Biochemist: How does an antibody grip a surface that mixes an acidic loop, long basic side chains and exposed hydrophobic patches? That is the problem at this site on the fibronectin type-III domain of mouse receptor-type tyrosine-protein phosphatase delta.

The target sequence: PPQDISCTSPSSTSILVSWQPPPVEKQNGIITEYSLKYAAVDGEDFKPHEILGIPSDTTKYLLEQLEKWTEYRITVTAHTDVGPGPESLSVLIRTDED

The starting Fv: VH: QVQLQQPGAELVKPGASVKLSCKASGYTFTDYKMHWVKQRPGRGLEWIGRIEPRIDKTKYNEKFKSKATLTVDKPSSTAYMQLSSLTSEDSAVYYCARGEFLKLIPFAYWGQGTTVTVSS VL: QAVVTQESALTTSPGETVTLTCRSSTGDIDDWNQLNWVQEKPDHLFTGLIGGDGDRAPGVPARFSGSLIGNKAALTITGAQTEDEAIYFCALLLGRNWVFGGGTKLTVL

Structural biologist: It has to complement both charge and shape. Every structure and outcome here is computed, with binding predicted from a model's interface score rather than measured. Numbering is sequential along each chain, not by antibody convention. Binder residues are marked VH or VL, and unmarked ones are the target's.

Biochemist: The starting design is the first parent. What do VL Asp31Asn, Leu93Phe and Arg96Ala do?

Structural biologist: Predicted affinity is about unchanged, so the parent stays. In CDR-L1, VL Asn31 replaces a like-charge encounter with Glu87 by a hydrogen bond. In CDR-L3, VL Phe93 rests against Asp42, but VL Ala96 gives up the salt bridge to Glu44. Gains and losses may cancel.

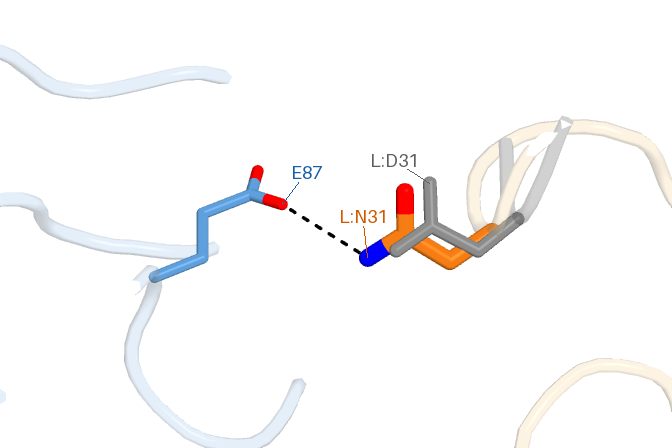
VL Asp31Asn beside Glu87, with the old side chain gray, the new one orange and target residues blue, as in all the close-ups. Throughout, dashed lines are the polar contacts of just the one model drawn; the text goes by what most predictions agree on, which may be fewer bonds.

Biochemist: And VL Asn33Leu with Gln34Val, in CDR-L1?

Structural biologist: The score hardly distinguishes it from the parent, which remains. VL position 33 has no lasting target contact either way. VL Val34 loses glutamine's hydrogen bond to the Val41 backbone, while VL Trp32 gains a main-chain bond to Arg73, perhaps compensating.

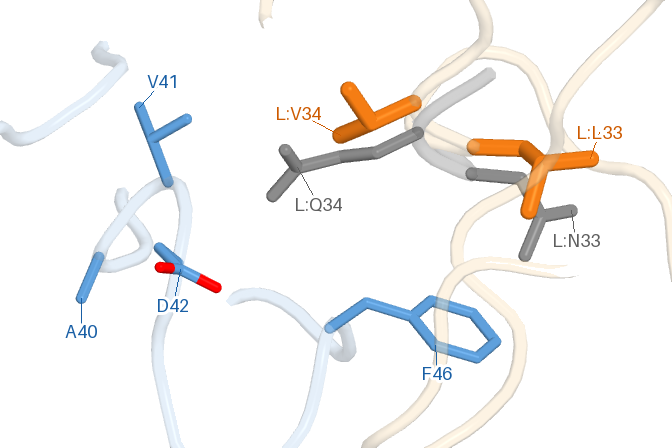
VL Gln34Val and Asn33Leu with Ala40, Val41, Asp42 and Phe46.

Biochemist: What about VH Thr30Ala and Asp31Glu, in CDR-H1?

Structural biologist: Predicted affinity holds level, and neither is kept. VH position 30 only grazes Trp69 with either residue. The longer VH Glu31 adds a salt bridge to Arg94 and contact with Trp69, without evident benefit.

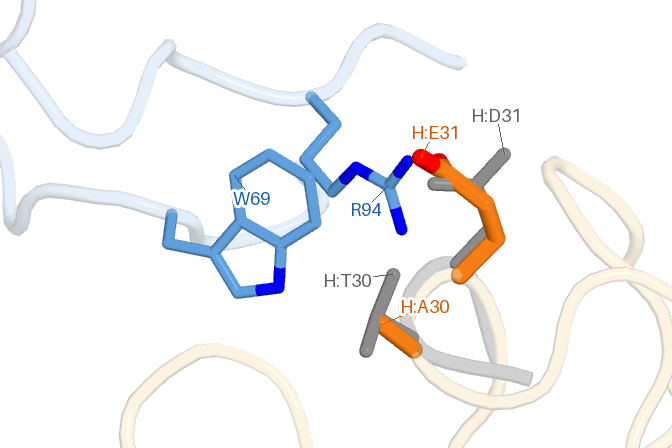
VH Asp31Glu and Thr30Ala near Trp69 and Arg94.

Biochemist: How do VH Ile55Leu and VL Asp53Glu fare?

Structural biologist: Predicted affinity rises, and this becomes the parent. In CDR-H2, VH Leu55 stays on Trp69 and also reaches Glu97. In CDR-L2, VL Glu53 preserves the Arg73 salt bridge and Ser90 hydrogen bond, and now packs against both residues. Either substitution could help by fitting more closely.

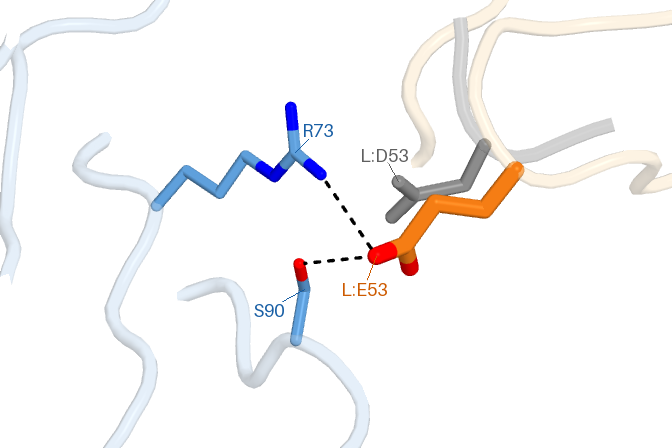
VL Asp53Glu with Arg73 and Ser90.

Biochemist: Next, VL Trp32Gln and Gly95Val?

Structural biologist: Predicted affinity falls steeply, so both are dropped. In CDR-L1, VL Trp32 covers Lys37, Tyr38, Ala39, Pro48, Arg73 and Thr75 and hydrogen-bonds to Glu87; glutamine holds none of these. Neighboring contacts with Arg73 also go. VL Gly95 in CDR-L3 merely brushes Phe46, so the missing indole is the likelier cause.

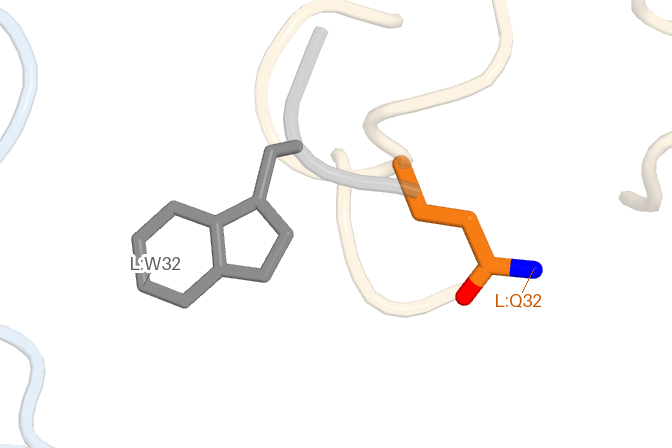
VL Trp32Gln, with the old binder laid onto the new pose and no target residue near enough to draw.

Biochemist: What happens with VL Trp32Tyr and Gln34Tyr?

Structural biologist: That variant is inferior by the score and is set aside. VL Tyr32 retains part of the footprint but misses Tyr38, Thr75 and Glu87, suggesting that one ring cannot replace two. VL Tyr34 touches Val41 without the backbone hydrogen bond, and VL Glu53 loses its bonds to Arg73 and Ser90.

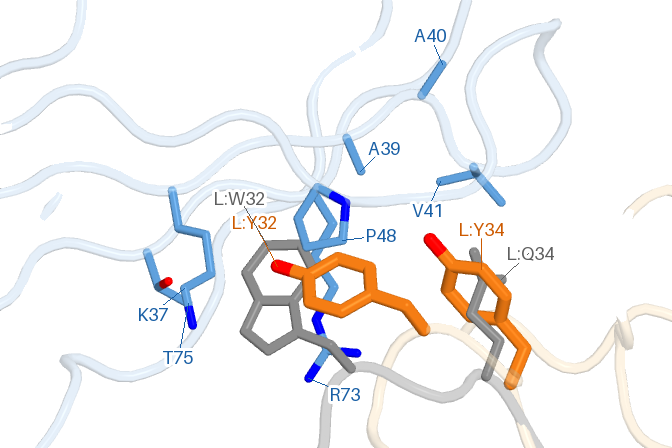
VL Trp32Tyr and Gln34Tyr among Lys37, Ala39, Val41, Pro48, Arg73 and Thr75.

Biochemist: And VH Lys33Leu with Leu102Gln?

Structural biologist: Predicted affinity decreases; the parent stands. Leucine at VH 33, in CDR-H1, cannot make lysine's salt bridge to Asp42. In CDR-H3, VH Gln102 exchanges packing against Glu71, Leu92 and Ile93 for a main-chain hydrogen bond to Glu71. Either loss could matter.

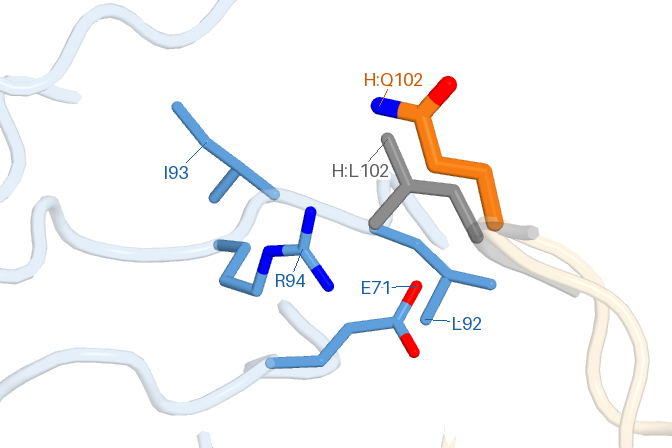
VH Leu102Gln with Glu71, Leu92, Ile93 and Arg94.

Biochemist: What of VH Leu55Ser with VL Asp31Asn?

Structural biologist: The pair lowers predicted affinity and is discarded. The small VH Ser55 leaves Trp69 and Glu97, and nearby VH Glu52 also lets go of Trp69. VL Asn31 removes the like charge near Glu87 but forms no bond to it this round. Uncovering Trp69 seems the main cost.

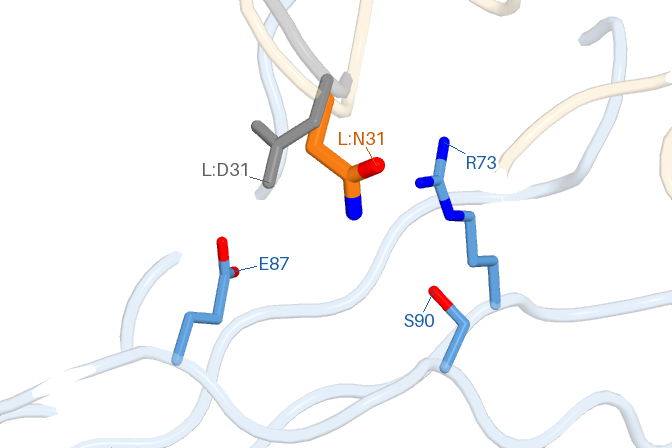
VL Asp31Asn with Arg73, Glu87 and Ser90.

Biochemist: How about VH Arg54Met and Phe101Trp with VL Gln34Glu?

Structural biologist: Predicted affinity increases, and all three enter the parent. In CDR-H3, VH Trp101 spreads over Glu71, Leu92, Ile93 and Arg94, where phenylalanine packs only against Arg94. VH Met54, in CDR-H2, still lies on Trp69 and Glu97 but forfeits the Glu97 salt bridge. VL Glu34 shifts its hydrogen bond from the Val41 backbone to that of Asp42, which also gains contacts from VH Lys59, VL Leu93 and VL Trp98. The broader ring plausibly helps, though the credit cannot be divided.

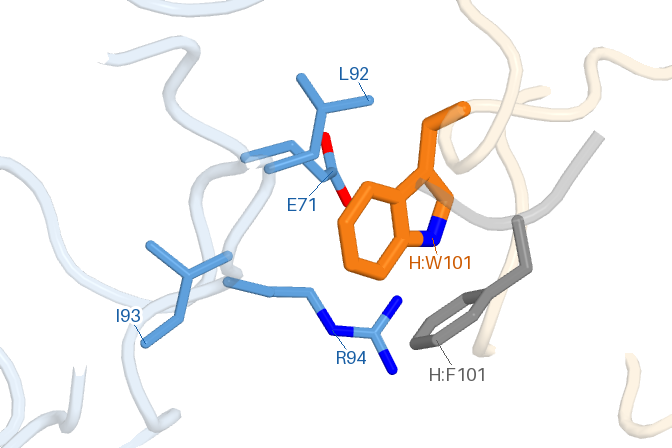
VH Phe101Trp with Glu71, Leu92, Ile93 and Arg94, the old binder laid onto the new pose.

Biochemist: And VL Asp31Trp with Glu34Leu?

Structural biologist: This is far inferior by the score, so the parent is retained. VL Trp31 keeps the main-chain bond to Arg73 but adds no packing for its bulk. VL Leu34 cannot hydrogen-bond to the Asp42 backbone and only skims Val41. Valine there is tolerated in an earlier parent, so lost polarity may not be the whole explanation.

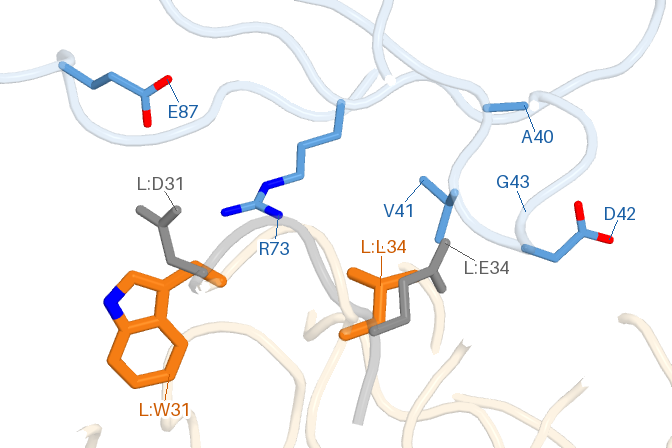
VL Glu34Leu and Asp31Trp with Val41, Asp42, Arg73 and Glu87.

Biochemist: What do VH Asp31Glu and Leu104Asp give?

Structural biologist: A fall in predicted affinity, and neither is adopted. VH Glu31 keeps the Arg94 salt bridge that aspartate makes in this parent and adds contact with Trp69. In CDR-H3, VH Asp104 largely withdraws from Val41 and Leu92, which leucine packs against. A carboxylate probably suits that hydrophobic patch poorly.

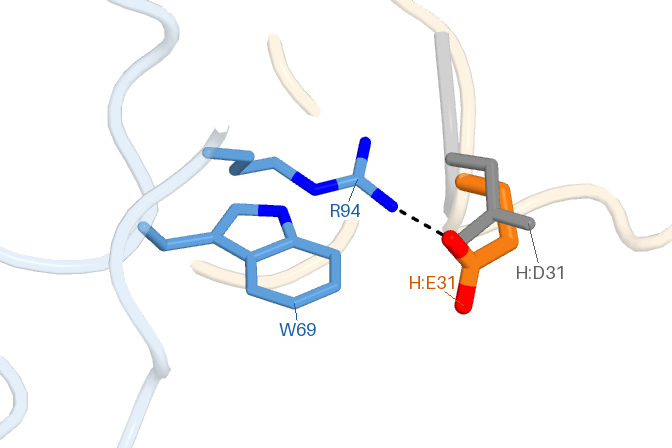
VH Asp31Glu with Trp69 and Arg94.

Biochemist: What about VL Asn33Asp and Leu93Arg?

Structural biologist: The result is superior by the score and takes over as parent. VL Arg93 lies against Asp42, as leucine does, and adds hydrogen bonds to the Gly43 and Asp45 backbone. A positive hydrogen-bond donor suits this acidic loop, and VL Asp33 makes no stable target contact, so arginine is the likelier contributor. VH Lys57 also gains a salt bridge to Glu67.

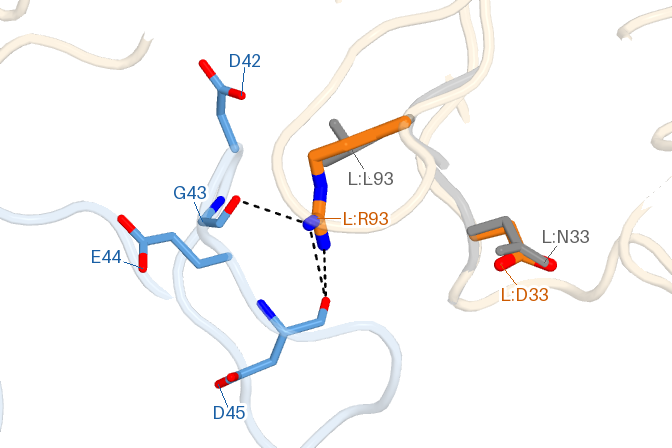
VL Leu93Arg and Asn33Asp with Asp42, Gly43, Glu44 and Asp45.

Biochemist: Next, VH Arg50Tyr and Met54Leu with VL Gly95Ser?

Structural biologist: Predicted affinity decreases, leaving the parent in place. In CDR-H2, VH Tyr50 touches Asp42 but lacks arginine's salt bridge and backbone hydrogen bond, the probable cost even though VL Arg93 now pairs with that acid. VH Leu54 packs much like methionine, and VL Ser95 stays peripheral.

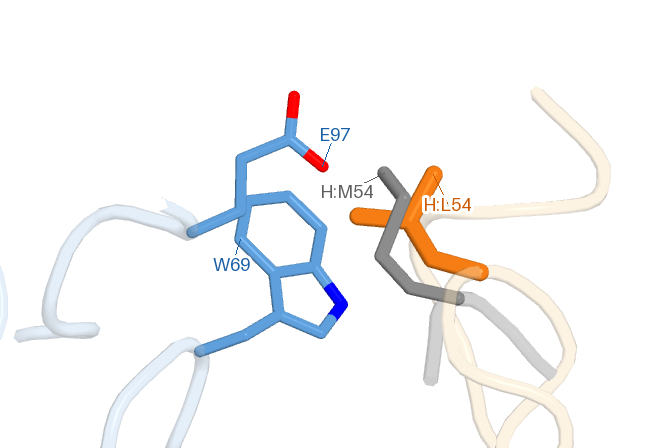
VH Met54Leu with Trp69 and Glu97.

Biochemist: And VH Leu104Gln with VL Arg93Glu and Leu94Met?

Structural biologist: Predicted affinity falls sharply, and the set is rejected. VL Glu93 loses arginine's backbone bonds and puts a negative charge beside Asp42, presumably repelling it; VH Arg50 and Lys59 lose their bonds to that residue's backbone too. VH Gln104 keeps Val41 and Leu92 but loses Arg73. VL position 94 remains marginal.

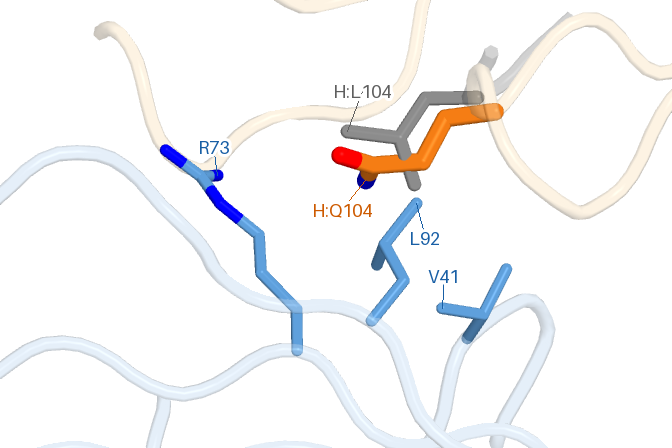
VH Leu104Gln with Val41, Arg73 and Leu92.

Biochemist: How do VH Trp101Phe and VL Arg96Gly compare?

Structural biologist: They are inferior by the score and go no further. VH Phe101 keeps Glu71 and Arg94 but no longer reaches Leu92 or Ile93. VL Gly96 surrenders the Glu44 salt bridge, although VH Lys59 picks one up. Since a round removing VL Arg96 earlier comes out even, the smaller ring may matter more.

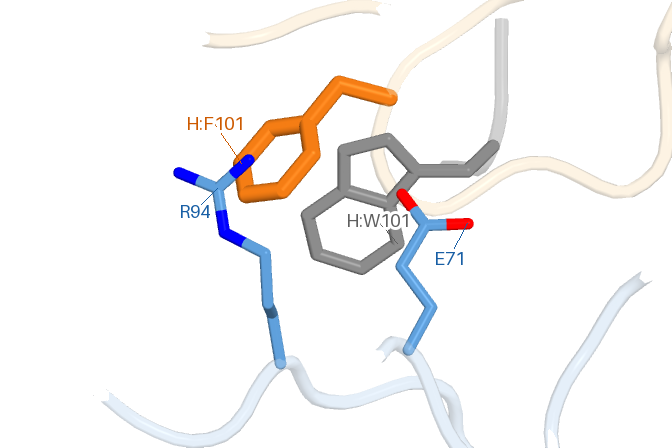
VH Trp101Phe with Glu71 and Arg94, the old binder laid onto the new pose.

Biochemist: What happens with VH Arg50Tyr and Leu104Val?

Structural biologist: There is a large decrease in predicted affinity, so the parent stays. VH Tyr50 again sacrifices both bonds to Asp42, and the shorter VH Val104 misses Arg73. The loss exceeds that of the other VH Tyr50 round, hinting that valine adds a cost.

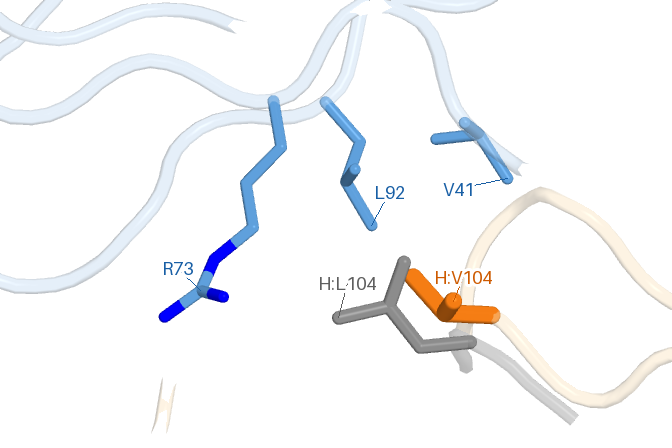
VH Leu104Val with Val41, Arg73 and Leu92.

Biochemist: And VH Leu104Met with VL Glu34Asn?

Structural biologist: Predicted affinity falls a long way, and neither is carried forward. VH Met104 holds Arg73 and Leu92 but loses Val41. The shorter VL Asn34 scarcely meets Val41 and lacks the Asp42 backbone bond. VH Lys33 and Arg50 also lose backbone bonds here, suggesting a looser hold on the loop.

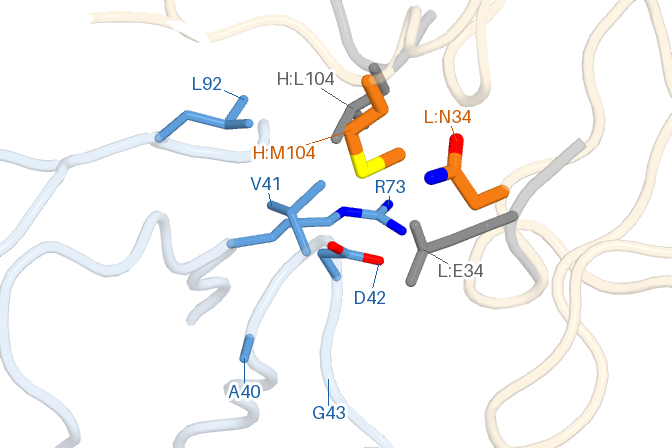
VH Leu104Met and VL Glu34Asn with Val41, Asp42, Arg73 and Leu92.

Biochemist: Which design is best overall?

Structural biologist: The one carrying VH Arg54Met, Ile55Leu and Phe101Trp with VL Asn33Asp, Gln34Glu, Asp53Glu and Leu93Arg. Its predicted affinity is far above the starting design's, and its interface is modelled with confidence.

Its sequence: VH: QVQLQQPGAELVKPGASVKLSCKASGYTFTDYKMHWVKQRPGRGLEWIGRIEPMLDKTKYNEKFKSKATLTVDKPSSTAYMQLSSLTSEDSAVYYCARGEWLKLIPFAYWGQGTTVTVSS VL: QAVVTQESALTTSPGETVTLTCRSSTGDIDDWDELNWVQEKPDHLFTGLIGGEGDRAPGVPARFSGSLIGNKAALTITGAQTEDEAIYFCALRLGRNWVFGGGTKLTVL

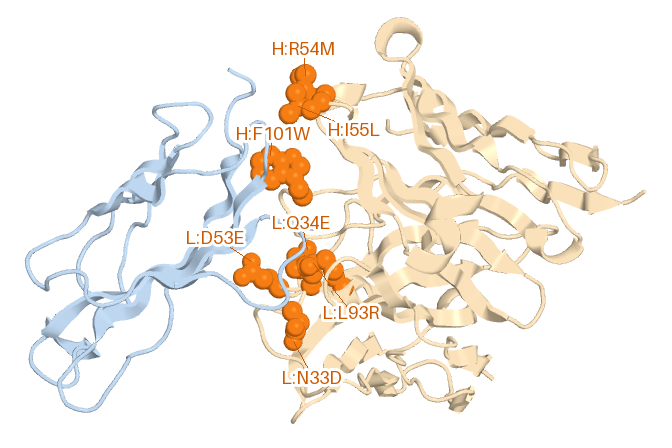
The whole final complex, target pale blue and binder pale orange, with side chains that differ from the start as orange spheres.

Biochemist: So what does this target want from a binder?

Structural biologist: The predictions favor positive hydrogen-bond donors around the acidic loop from Asp42 to Asp45, supplied by VH Lys33, Arg50 and Lys59 and VL Arg93. They also favor broad indoles at VL 32, over Ala39 and Pro48, and VH 101, over Leu92, Ile93 and Arg94. Leucine fits at VH 104, spanning Val41, Arg73 and Leu92, while sizeable nonpolar side chains at VH 54 and 55 cover Trp69. Glutamate suits VL 53, pairing with Arg73, and VL 34, bonding to the loop's backbone.

They disfavor smaller side chains in place of either tryptophan, an acid at VL 93, loss of the charge at VH 33 or 50, and replacement of VH Leu104. Because the substitutions come in groups, each of these preferences is an inference.